# Nanobody substitutions against a group II intron reverse transcriptase/maturase

The target is a group II intron reverse transcriptase/maturase from Clostridioides difficile, possibly a single domain of it.

Target sequence: MSIPFKDKIEKFLFSNGIVKQRSDNGKLEPIHRPQLLNRTDLEIVTIYNAELRGICNYYGLASNFNKLIYFNYLMEYSCLKTLAGKHRSKVSKIRAMYKDGTG

Starting nanobody, numbered sequentially rather than by an antibody scheme: QVQLQESGGGLVQAGGSLRLSCAASGSIESLLGVGWYRQAPGKQRELVAVIYGRRIFYADSVKGRFTISRDNAKNTVYLQMDSLRPEDTAVYYCNALTPETGFGGYWGQGTQVTVSS

Predicted structure:
């Protein structure tokens, strides 16, 4: 990968296989994590939540709020793709299964 | 591309109210969140309020006086500003985050709020 790591959030995302850089526009794409596919759904969600909490605690909210919102999006979608891969299903079906009833 | 149209700024006396709007249009298939920021002359831009999903955050300086809300049907986010003080005088900007914006979001052009004593 020729993409420079510009801050610790991007380094974390690439190092853990959470994102790839799209070849057509250079933007980050959340991807599934094959190393988690043999875990239970609870373990997968727990791992993602712990990682999210760790990064949010490191960066502090007030000065980094936009970064943390986008980081949360990447983590959520990577988690949904990992669960979809595990269940041989689509993200839309997984999202419907796990949404909190508000959308 | 997402386009943002801010409105609702103006001149108001201390203790008064204004309602700012940030209307998002264009390719808005999943709006992750919208934040309101403000910048007074000679000062750094600061976060005022954010709405993302069902969660809301307010800066301490505006808690209890400002209310952020979202109308999903209109893709519009509002900032209701009550009990305004001269120190709330600033240009107010909205910032919208989508999957396509990356970490920086899209910024609106700003709307001036002036609170006279």

All structures and outcomes here come from a model's predictions, not from experiments.

## The CDR3 loop

Step 1 puts aspartate in place of the binder's Gly104, and predicted binding is stronger. The glycine only grazes the target's Asn66, whereas the aspartate forms a backbone hydrogen bond with it and a salt bridge with the target's Lys67. Next door, the binder's Phe103 extends its contacts to the target's Lys6 and Glu10. Pairing an acid with a nearby lysine plausibly contributes to the gain. This design becomes the incumbent, the best so far and the base for further substitutions.

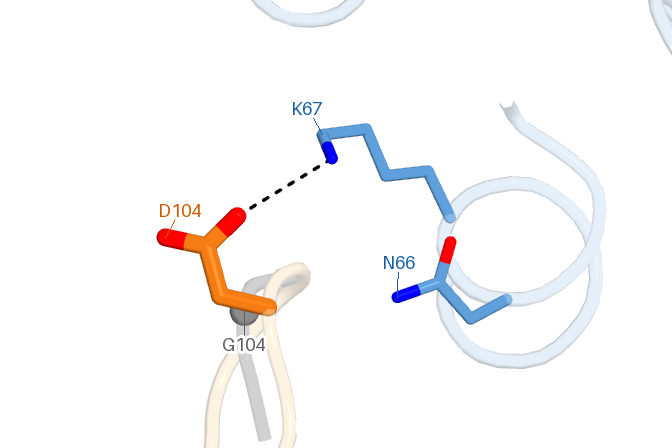
Aspartate in place of Gly104 beside the target's Asn66 and Lys67, with the old side chain gray, the new one orange and target residues blue. In every panel, a dashed line is a polar contact in that particular model; the description keeps to bonds found in a majority of the models.

Step 2 tries aspartate in place of Asn95 and leucine in place of Gly102. Computed binding goes down sharply. In the incumbent, Asn95 rests against the target's Asn66 and Gly102 skims its Tyr70, but the model cannot place the variant reliably. A buried charge or a crowded loop could be responsible, and the incumbent stays.

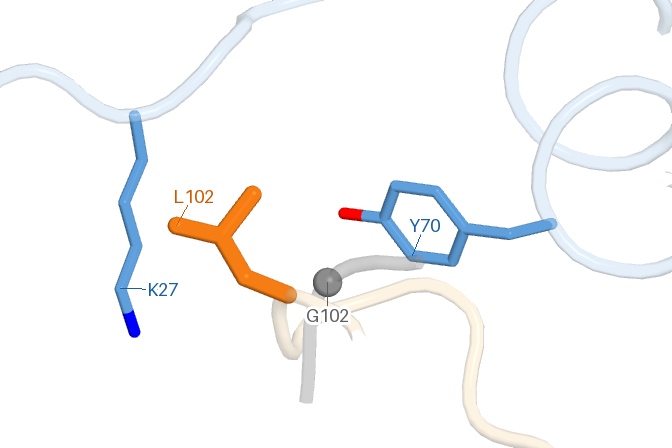
Leucine in place of Gly102 near the target's Lys27 and Tyr70, with the variant laid onto the earlier design's pose.

## CDR2 and CDR3 along the target's helices

In step 3, tryptophan in place of Tyr52 leaves predicted binding about the same. The tyrosine in CDR2 lies against the target's Ile69, and the larger ring also reaches its Phe65, Leu68 and Asn72. There is room for tryptophan, but wider contact brings no clear benefit, so it is not kept.

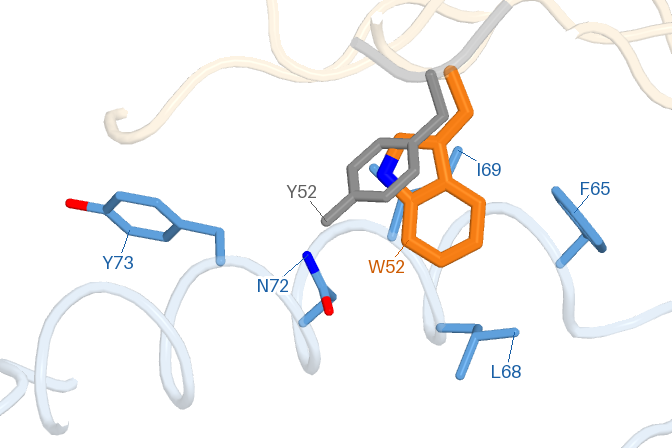
Tryptophan in place of Tyr52, with the target's Phe65, Leu68, Ile69, Asn72 and Tyr73.

Step 4 combines phenylalanine in place of Val50, aspartate in place of Leu97, valine in place of Gly102 and tryptophan in place of Phe103. The variant is far less likely to bind, by the model, and is dropped. It has no dependable pose to inspect. In the incumbent, Leu97 meets the target's Asn66 and Ile69, while Phe103 nestles among target residues including Ile9, Tyr70, Phe71 and Leu74. Charge or extra bulk could disrupt these largely nonpolar contacts, but no one substitution can be blamed.

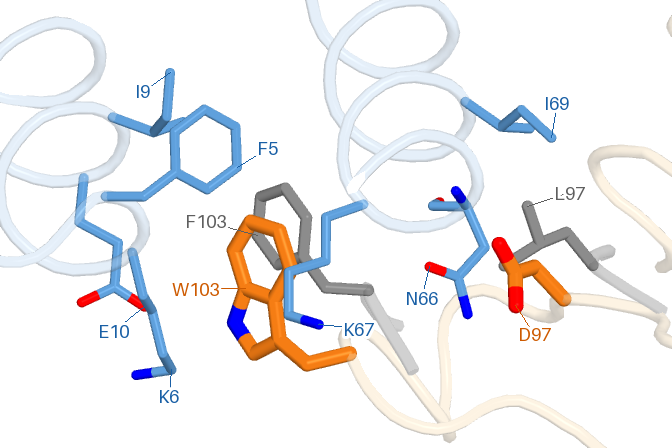
Tryptophan in place of Phe103 and aspartate in place of Leu97, with the target's Phe5, Lys6, Ile9, Glu10, Asn66, Lys67 and Ile69.

Step 5 pairs proline in place of Val50 with tryptophan in place of Tyr52, which is predicted to be harmless. Proline, compact and nonpolar like valine, preserves the contact with the target's Phe65. Tryptophan again spreads from the target's Ile69 to Phe65 and Asn72. With no clear gain, the incumbent stands.

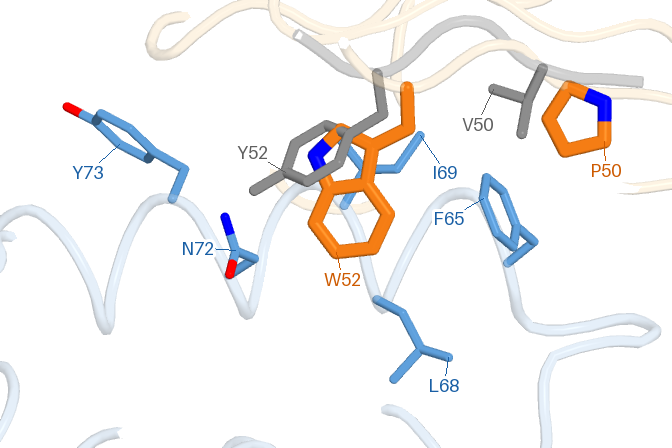
Tryptophan in place of Tyr52 and proline in place of Val50, with the target's Phe65, Leu68, Ile69, Asn72 and Tyr73.

With arginine in place of Phe57 and leucine in place of Phe103, step 6 comes out far behind in the prediction. Arginine keeps the contact with the target's Phe65 and adds a hydrogen bond to the backbone of its Gly60. Leucine holds on to the target's Lys67 and Tyr70 and makes a backbone hydrogen bond with Asn66, but loses Lys6, Ile9, Glu10, Phe71 and Leu74. The binder's Leu32 and Pro99 also let go of the target's Tyr70. The new hydrogen bonds seem a poor trade for this packing, and neither substitution is kept.

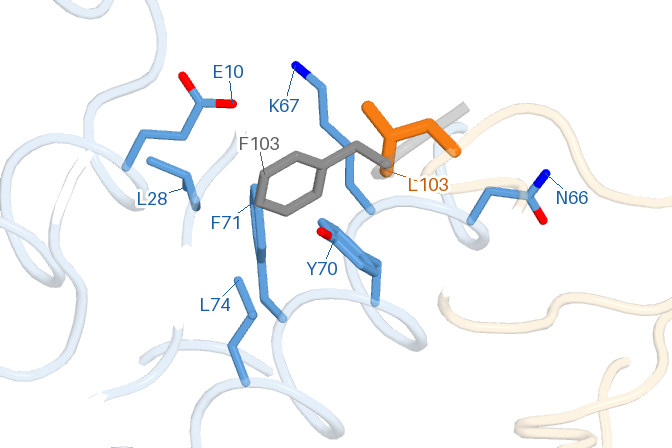
Leucine in place of Phe103, with the target's Glu10, Leu28, Asn66, Lys67, Tyr70, Phe71 and Leu74.

## CDR1 and CDR3 around the target's Tyr70

Step 7 introduces tryptophan in place of Leu32, valine in place of Gly33, tyrosine in place of Gly102 and valine in place of Asp104. Predicted binding is much weaker, and the variant is discarded. The model finds no convincing arrangement for the complex. Leu32 normally lies against the target's Tyr70 and Tyr73, and the glycines just brush its Ile69 and Tyr70, so added bulk may not fit. Valine also cannot supply the salt bridge to the target's Lys67.

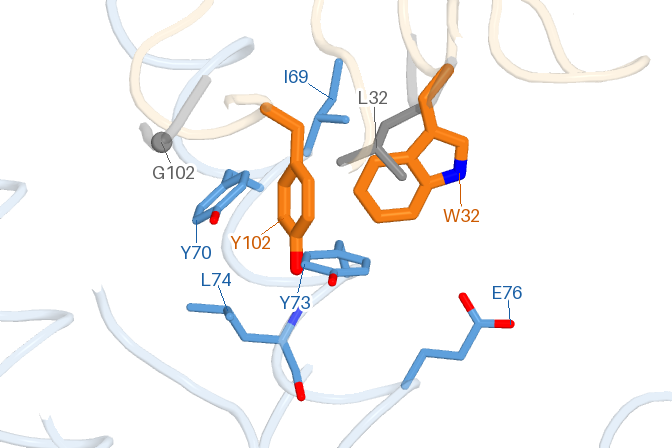
Tyrosine in place of Gly102 and tryptophan in place of Leu32, laid onto the earlier design's pose, with the target's Ile69, Tyr70, Tyr73, Leu74 and Glu76.

## CDR2 and the tip of CDR3

Step 8 uses serine in place of Arg54 and tyrosine in place of Phe57. Computed binding hardly moves, so the incumbent remains. Neither arginine nor serine at binder position 54 holds a lasting contact here, and tyrosine leans on the target's Phe65 just as phenylalanine does.

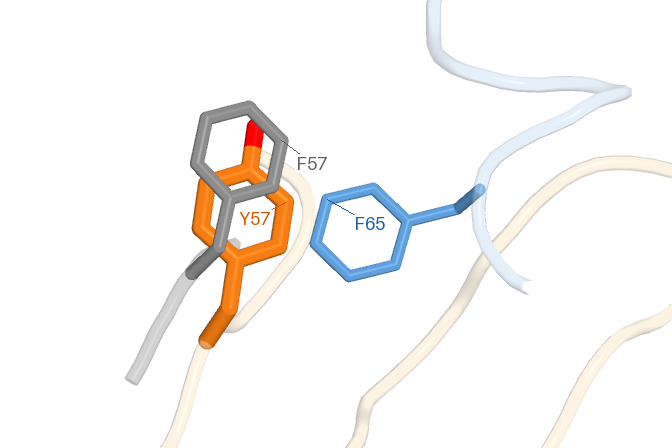
Tyrosine in place of Phe57, next to the target's Phe65.

Step 9 tests tyrosine in place of Phe57 alone, and it comes out level in the prediction. The ring still meets the target's Phe65, and the added hydroxyl appears neither to help nor to hinder. It is not adopted.

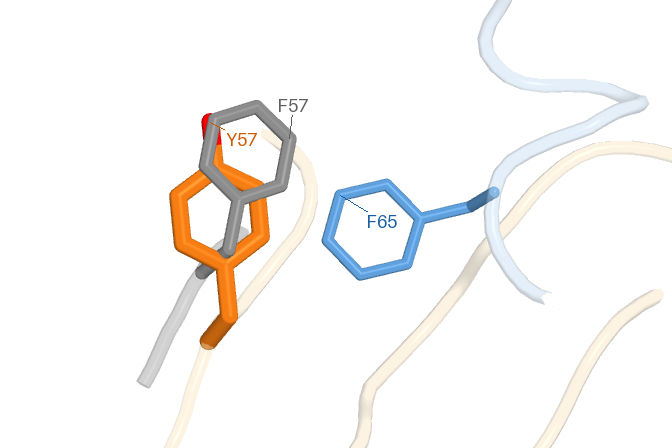
The binder's position 57 with tyrosine in place of phenylalanine, beside the target's Phe65.

In step 10, tryptophan in place of Tyr52 comes with serine in place of Thr101, and the pair is predicted to be helpful. Tryptophan covers the target's Phe65, Leu68, Ile69 and Asn72, as in step 3. Serine lightly touches the target's Tyr70, which threonine does not, and the binder's Leu97 now reaches that tyrosine too. Since tryptophan alone changes little, the serine seems to matter, perhaps by letting CDR3 settle closer. Both enter the new incumbent.

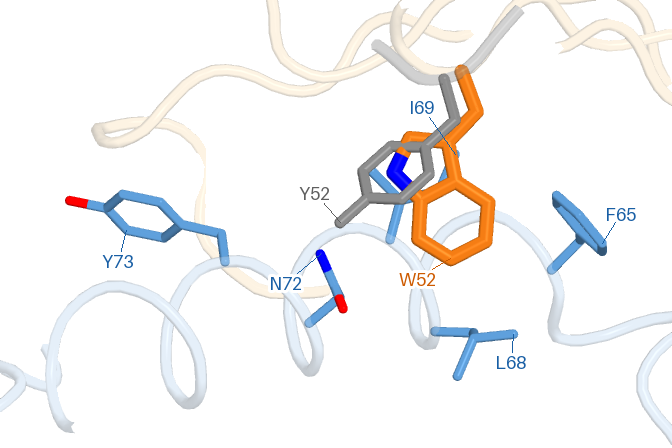
Tryptophan in place of Tyr52, among the target's Phe65, Leu68, Ile69, Asn72 and Tyr73.

## CDR1 and the contacts made by CDR3's backbone

Step 11, with isoleucine in place of Val34 and aspartate in place of Glu100, makes no real difference to predicted binding. Binder position 34 has no persistent contact with either side chain. Both acids at position 100 form a backbone hydrogen bond with the target's strand residue Lys27, which may explain why their length matters little. The incumbent is unchanged.

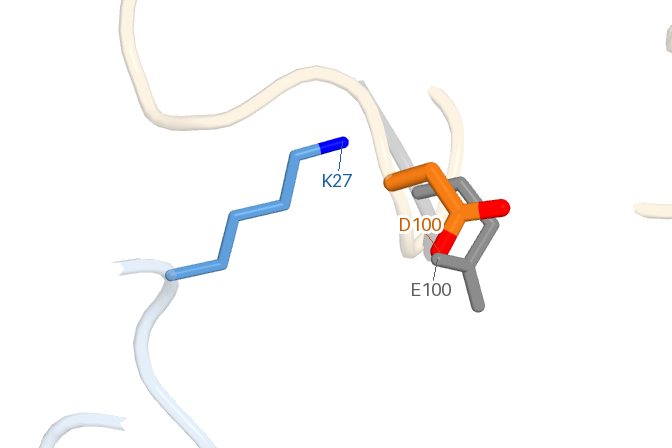
Aspartate in place of Glu100, beside the target's Lys27.

Methionine in place of Leu31 accompanies aspartate in place of Glu100 in step 12. The variant is about as likely to bind, by the model, and is set aside. Neither leucine nor methionine engages the target consistently, and the backbone hydrogen bond with its Lys27 again survives.

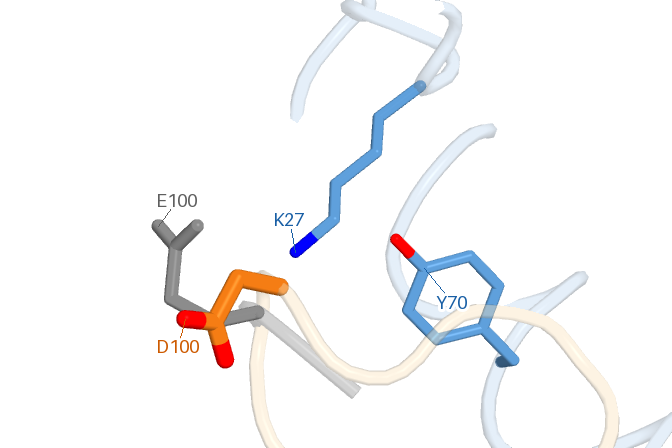
Aspartate in place of Glu100, with the target's Lys27 and Tyr70.

Step 13 puts proline in place of Leu32 and asparagine in place of Pro99. This is predicted to be very harmful, and the incumbent holds. Proline at 32 keeps the target's Tyr73 but loses Tyr70, and the binder's Phe103 slips off the target's Leu74. Asparagine retains both the backbone hydrogen bond with Tyr70 and the contact with Tyr73. These modest changes do not fully explain so large a drop, though moving prolines could alter the shape of both loops.

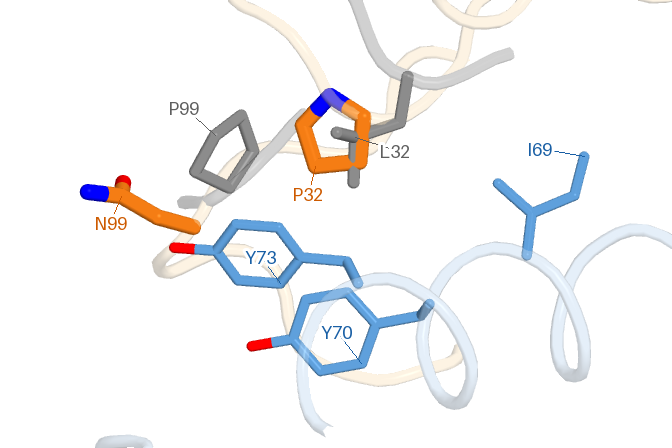
Asparagine in place of Pro99 and proline in place of Leu32, with the target's Ile69, Tyr70 and Tyr73.

## The aromatic residues of CDR2

Step 14 has tyrosine in place of both Trp52 and Phe57, and computed binding stays roughly where it is. The smaller ring at 52 keeps the target's Phe65 and Ile69 but gives up Leu68 and Asn72, while position 57 stays on Phe65. These outer contacts look dispensable. The incumbent is retained.

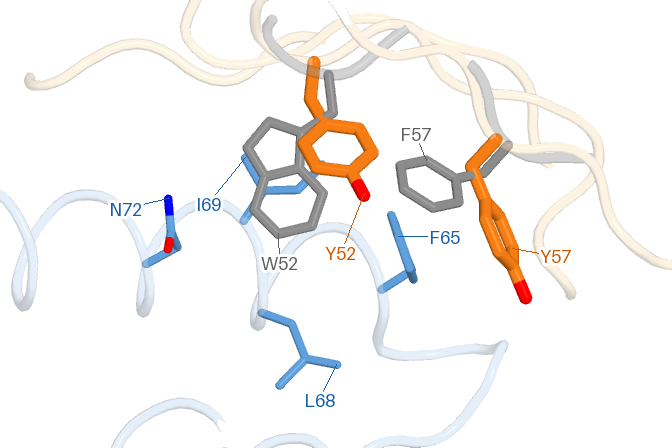
Tyrosine in place of both Trp52 and Phe57, with the target's Phe65, Leu68, Ile69 and Asn72.

In step 15, tyrosine in place of Trp52 on its own is predicted to be harmless. It leaves the target's Phe65 and Leu68, stays against Ile69 and hydrogen-bonds to Asn72. Undoing the tryptophan at no clear cost supports the inference that Ser101 supplies much of the gain in step 10. Trp52 remains in the incumbent.

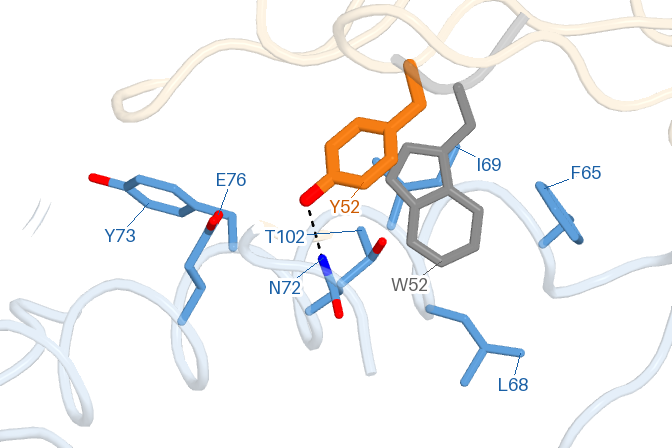
Tyrosine in place of Trp52, with the target's Phe65, Leu68, Ile69, Asn72, Tyr73, Glu76 and Thr102.

## Around the target's Phe65 and Asn66

Step 16 brings phenylalanine in place of Val50, glycine in place of Asn95, histidine in place of Glu100 and alanine in place of Ser101. Computed binding goes down steeply, and none is kept. Phenylalanine still meets the target's Phe65, and histidine keeps the backbone bond with its Lys27. Glycine, however, abandons the target's Asn66, while Ala101, Leu32 and Leu97 of the binder all lose the target's Tyr70. A gap at 95 or crowding at 50 might loosen the fit, but the effects cannot be separated.

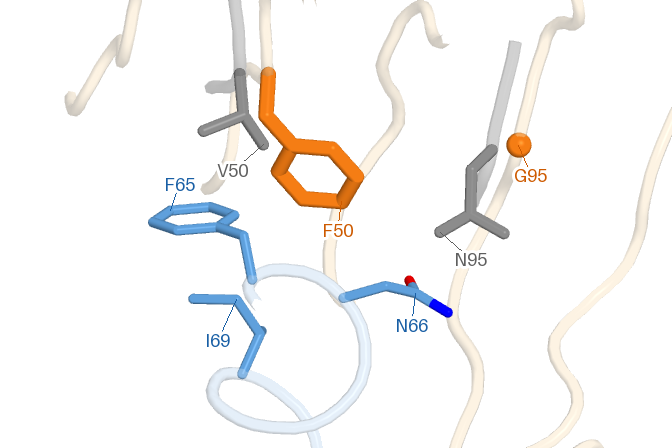
Phenylalanine in place of Val50 and glycine in place of Asn95, with the target's Phe65, Asn66 and Ile69.

Step 17 combines serine in place of Gly33, proline in place of Val50, tyrosine in place of Phe57 and aspartate in place of Glu100. It comes out ahead in the prediction and becomes the incumbent. Where glycine only grazes the target's Ile69, serine joins Pro50 against its Phe65. Tyr57 shifts from Phe65 to the target's Leu61, and Asp100 keeps the backbone bond with Lys27. The binder's Asn95 and framework Tyr37 now hydrogen-bond to the target's Asn66, Tyr37 having left that residue's backbone. Serine is the only substitution not already seen in a neutral variant, but the gain may depend on the combination.

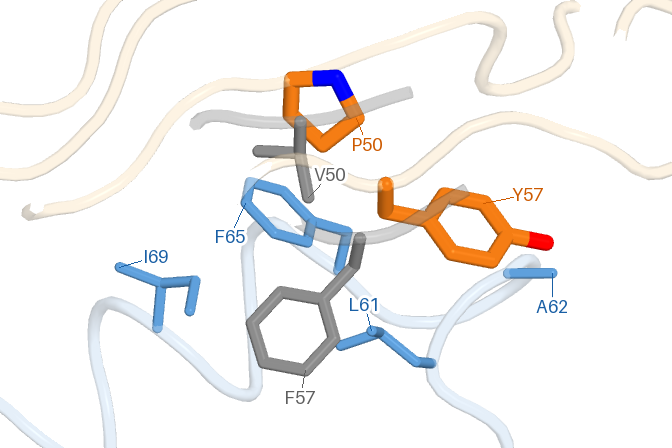
Proline in place of Val50 and tyrosine in place of Phe57, with the target's Leu61, Ala62, Phe65 and Ile69.

## The nonpolar side chains of CDR3

Step 18 puts serine in place of Leu97, and predicted binding is weaker. Leucine sits firmly against the target's Asn66 and Ile69, which the short, polar serine scarcely reaches. The binder's Leu32 loses the target's Tyr70, and its Tyr37 loses the hydrogen bond to Asn66. The salt bridge from Asp104 to the target's Lys67, absent in the incumbent, reappears but does not compensate. Nonpolar bulk seems to be needed here, and Leu97 stays.

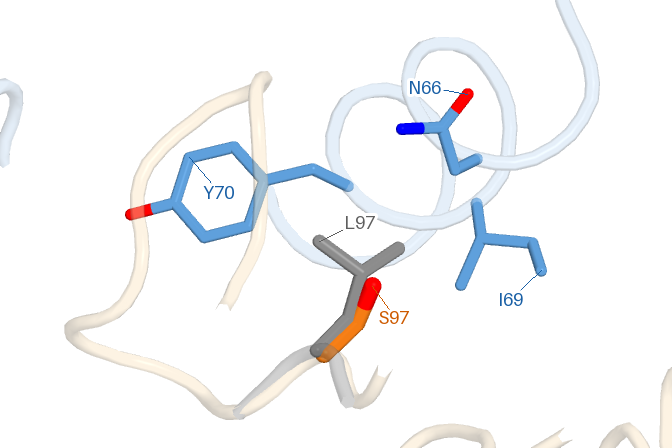
Serine in place of Leu97, with the target's Asn66, Ile69 and Tyr70.

With leucine in place of Phe103, step 19 is less likely to bind, by the model. Leucine keeps the target's Lys67 and Tyr70 but exchanges the nonpolar Ile9, Phe71 and Leu74 for the charged Lys6 and Glu10. It apparently cannot fill the hydrophobic pocket as the ring does, which probably accounts for part of the loss in step 6. Phe103 stays.

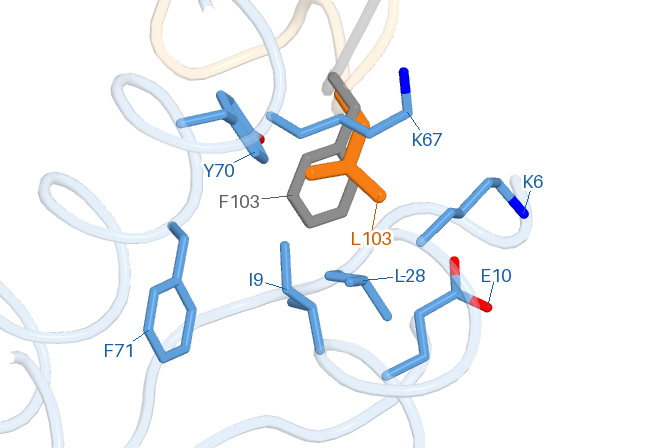
Leucine in place of Phe103, with the target's Lys6, Ile9, Glu10, Leu28, Lys67, Tyr70 and Phe71.

## What this target wants from a binder

The best design is the incumbent from step 17, carrying Ser33, Pro50, Trp52, Tyr57, Asp100, Ser101 and Asp104. Its predicted binding is far stronger than that of the starting nanobody, and the model is confident of its interface.

Final sequence: QVQLQESGGGLVQAGGSLRLSCAASGSIESLLSVGWYRQAPGKQRELVAPIWGRRIYYADSVKGRFTISRDNAKNTVYLQMDSLRPEDTAVYYCNALTPDSGFDGYWGQGTQVTVSS

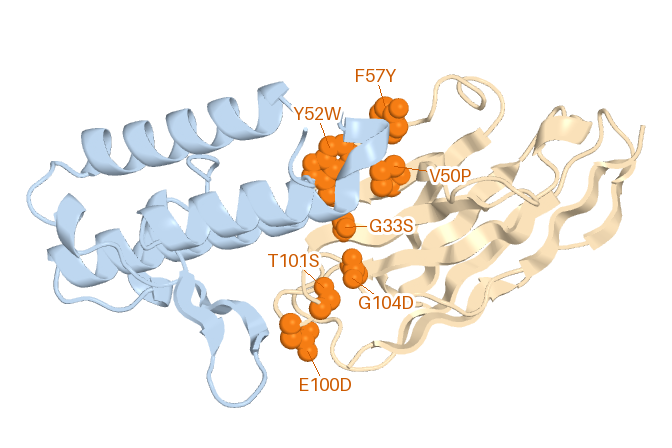
The whole final complex, with the target pale blue, the binder pale orange and the side chains that differ from the start as orange spheres.

The predictions favor nonpolar anchors in the binder's CDR3: phenylalanine at 103, among the target's Ile9, Tyr70, Phe71 and Leu74, and leucine at 97, against its Asn66 and Ile69. The binder's Leu32 and Pro99 cover the target's Tyr70 and Tyr73 and appear worth keeping, though the evidence comes from combined substitutions.

Around the target's Asn66, the predictions favor hydrogen-bonding partners: the binder's Tyr37, Asn95 and Asp104. Aspartate at 104 helps on its own, although only its backbone bond, not its salt bridge, appears in the final model. Serine is preferred to threonine at 101, and either acid serves at 100.

The target's Leu61, Phe65 and Ile69 form a patch covered by the binder's framework Leu47, compact residues at 33 and 50, and aromatic rings at 52 and 57. The choice among the rings tried there matters little.

The predictions argue against shrinking Leu97 or Phe103. Replacing Asn95, enlarging Gly102 and putting phenylalanine at 50 also look risky, though each occurs only alongside other substitutions in variants that fare much worse.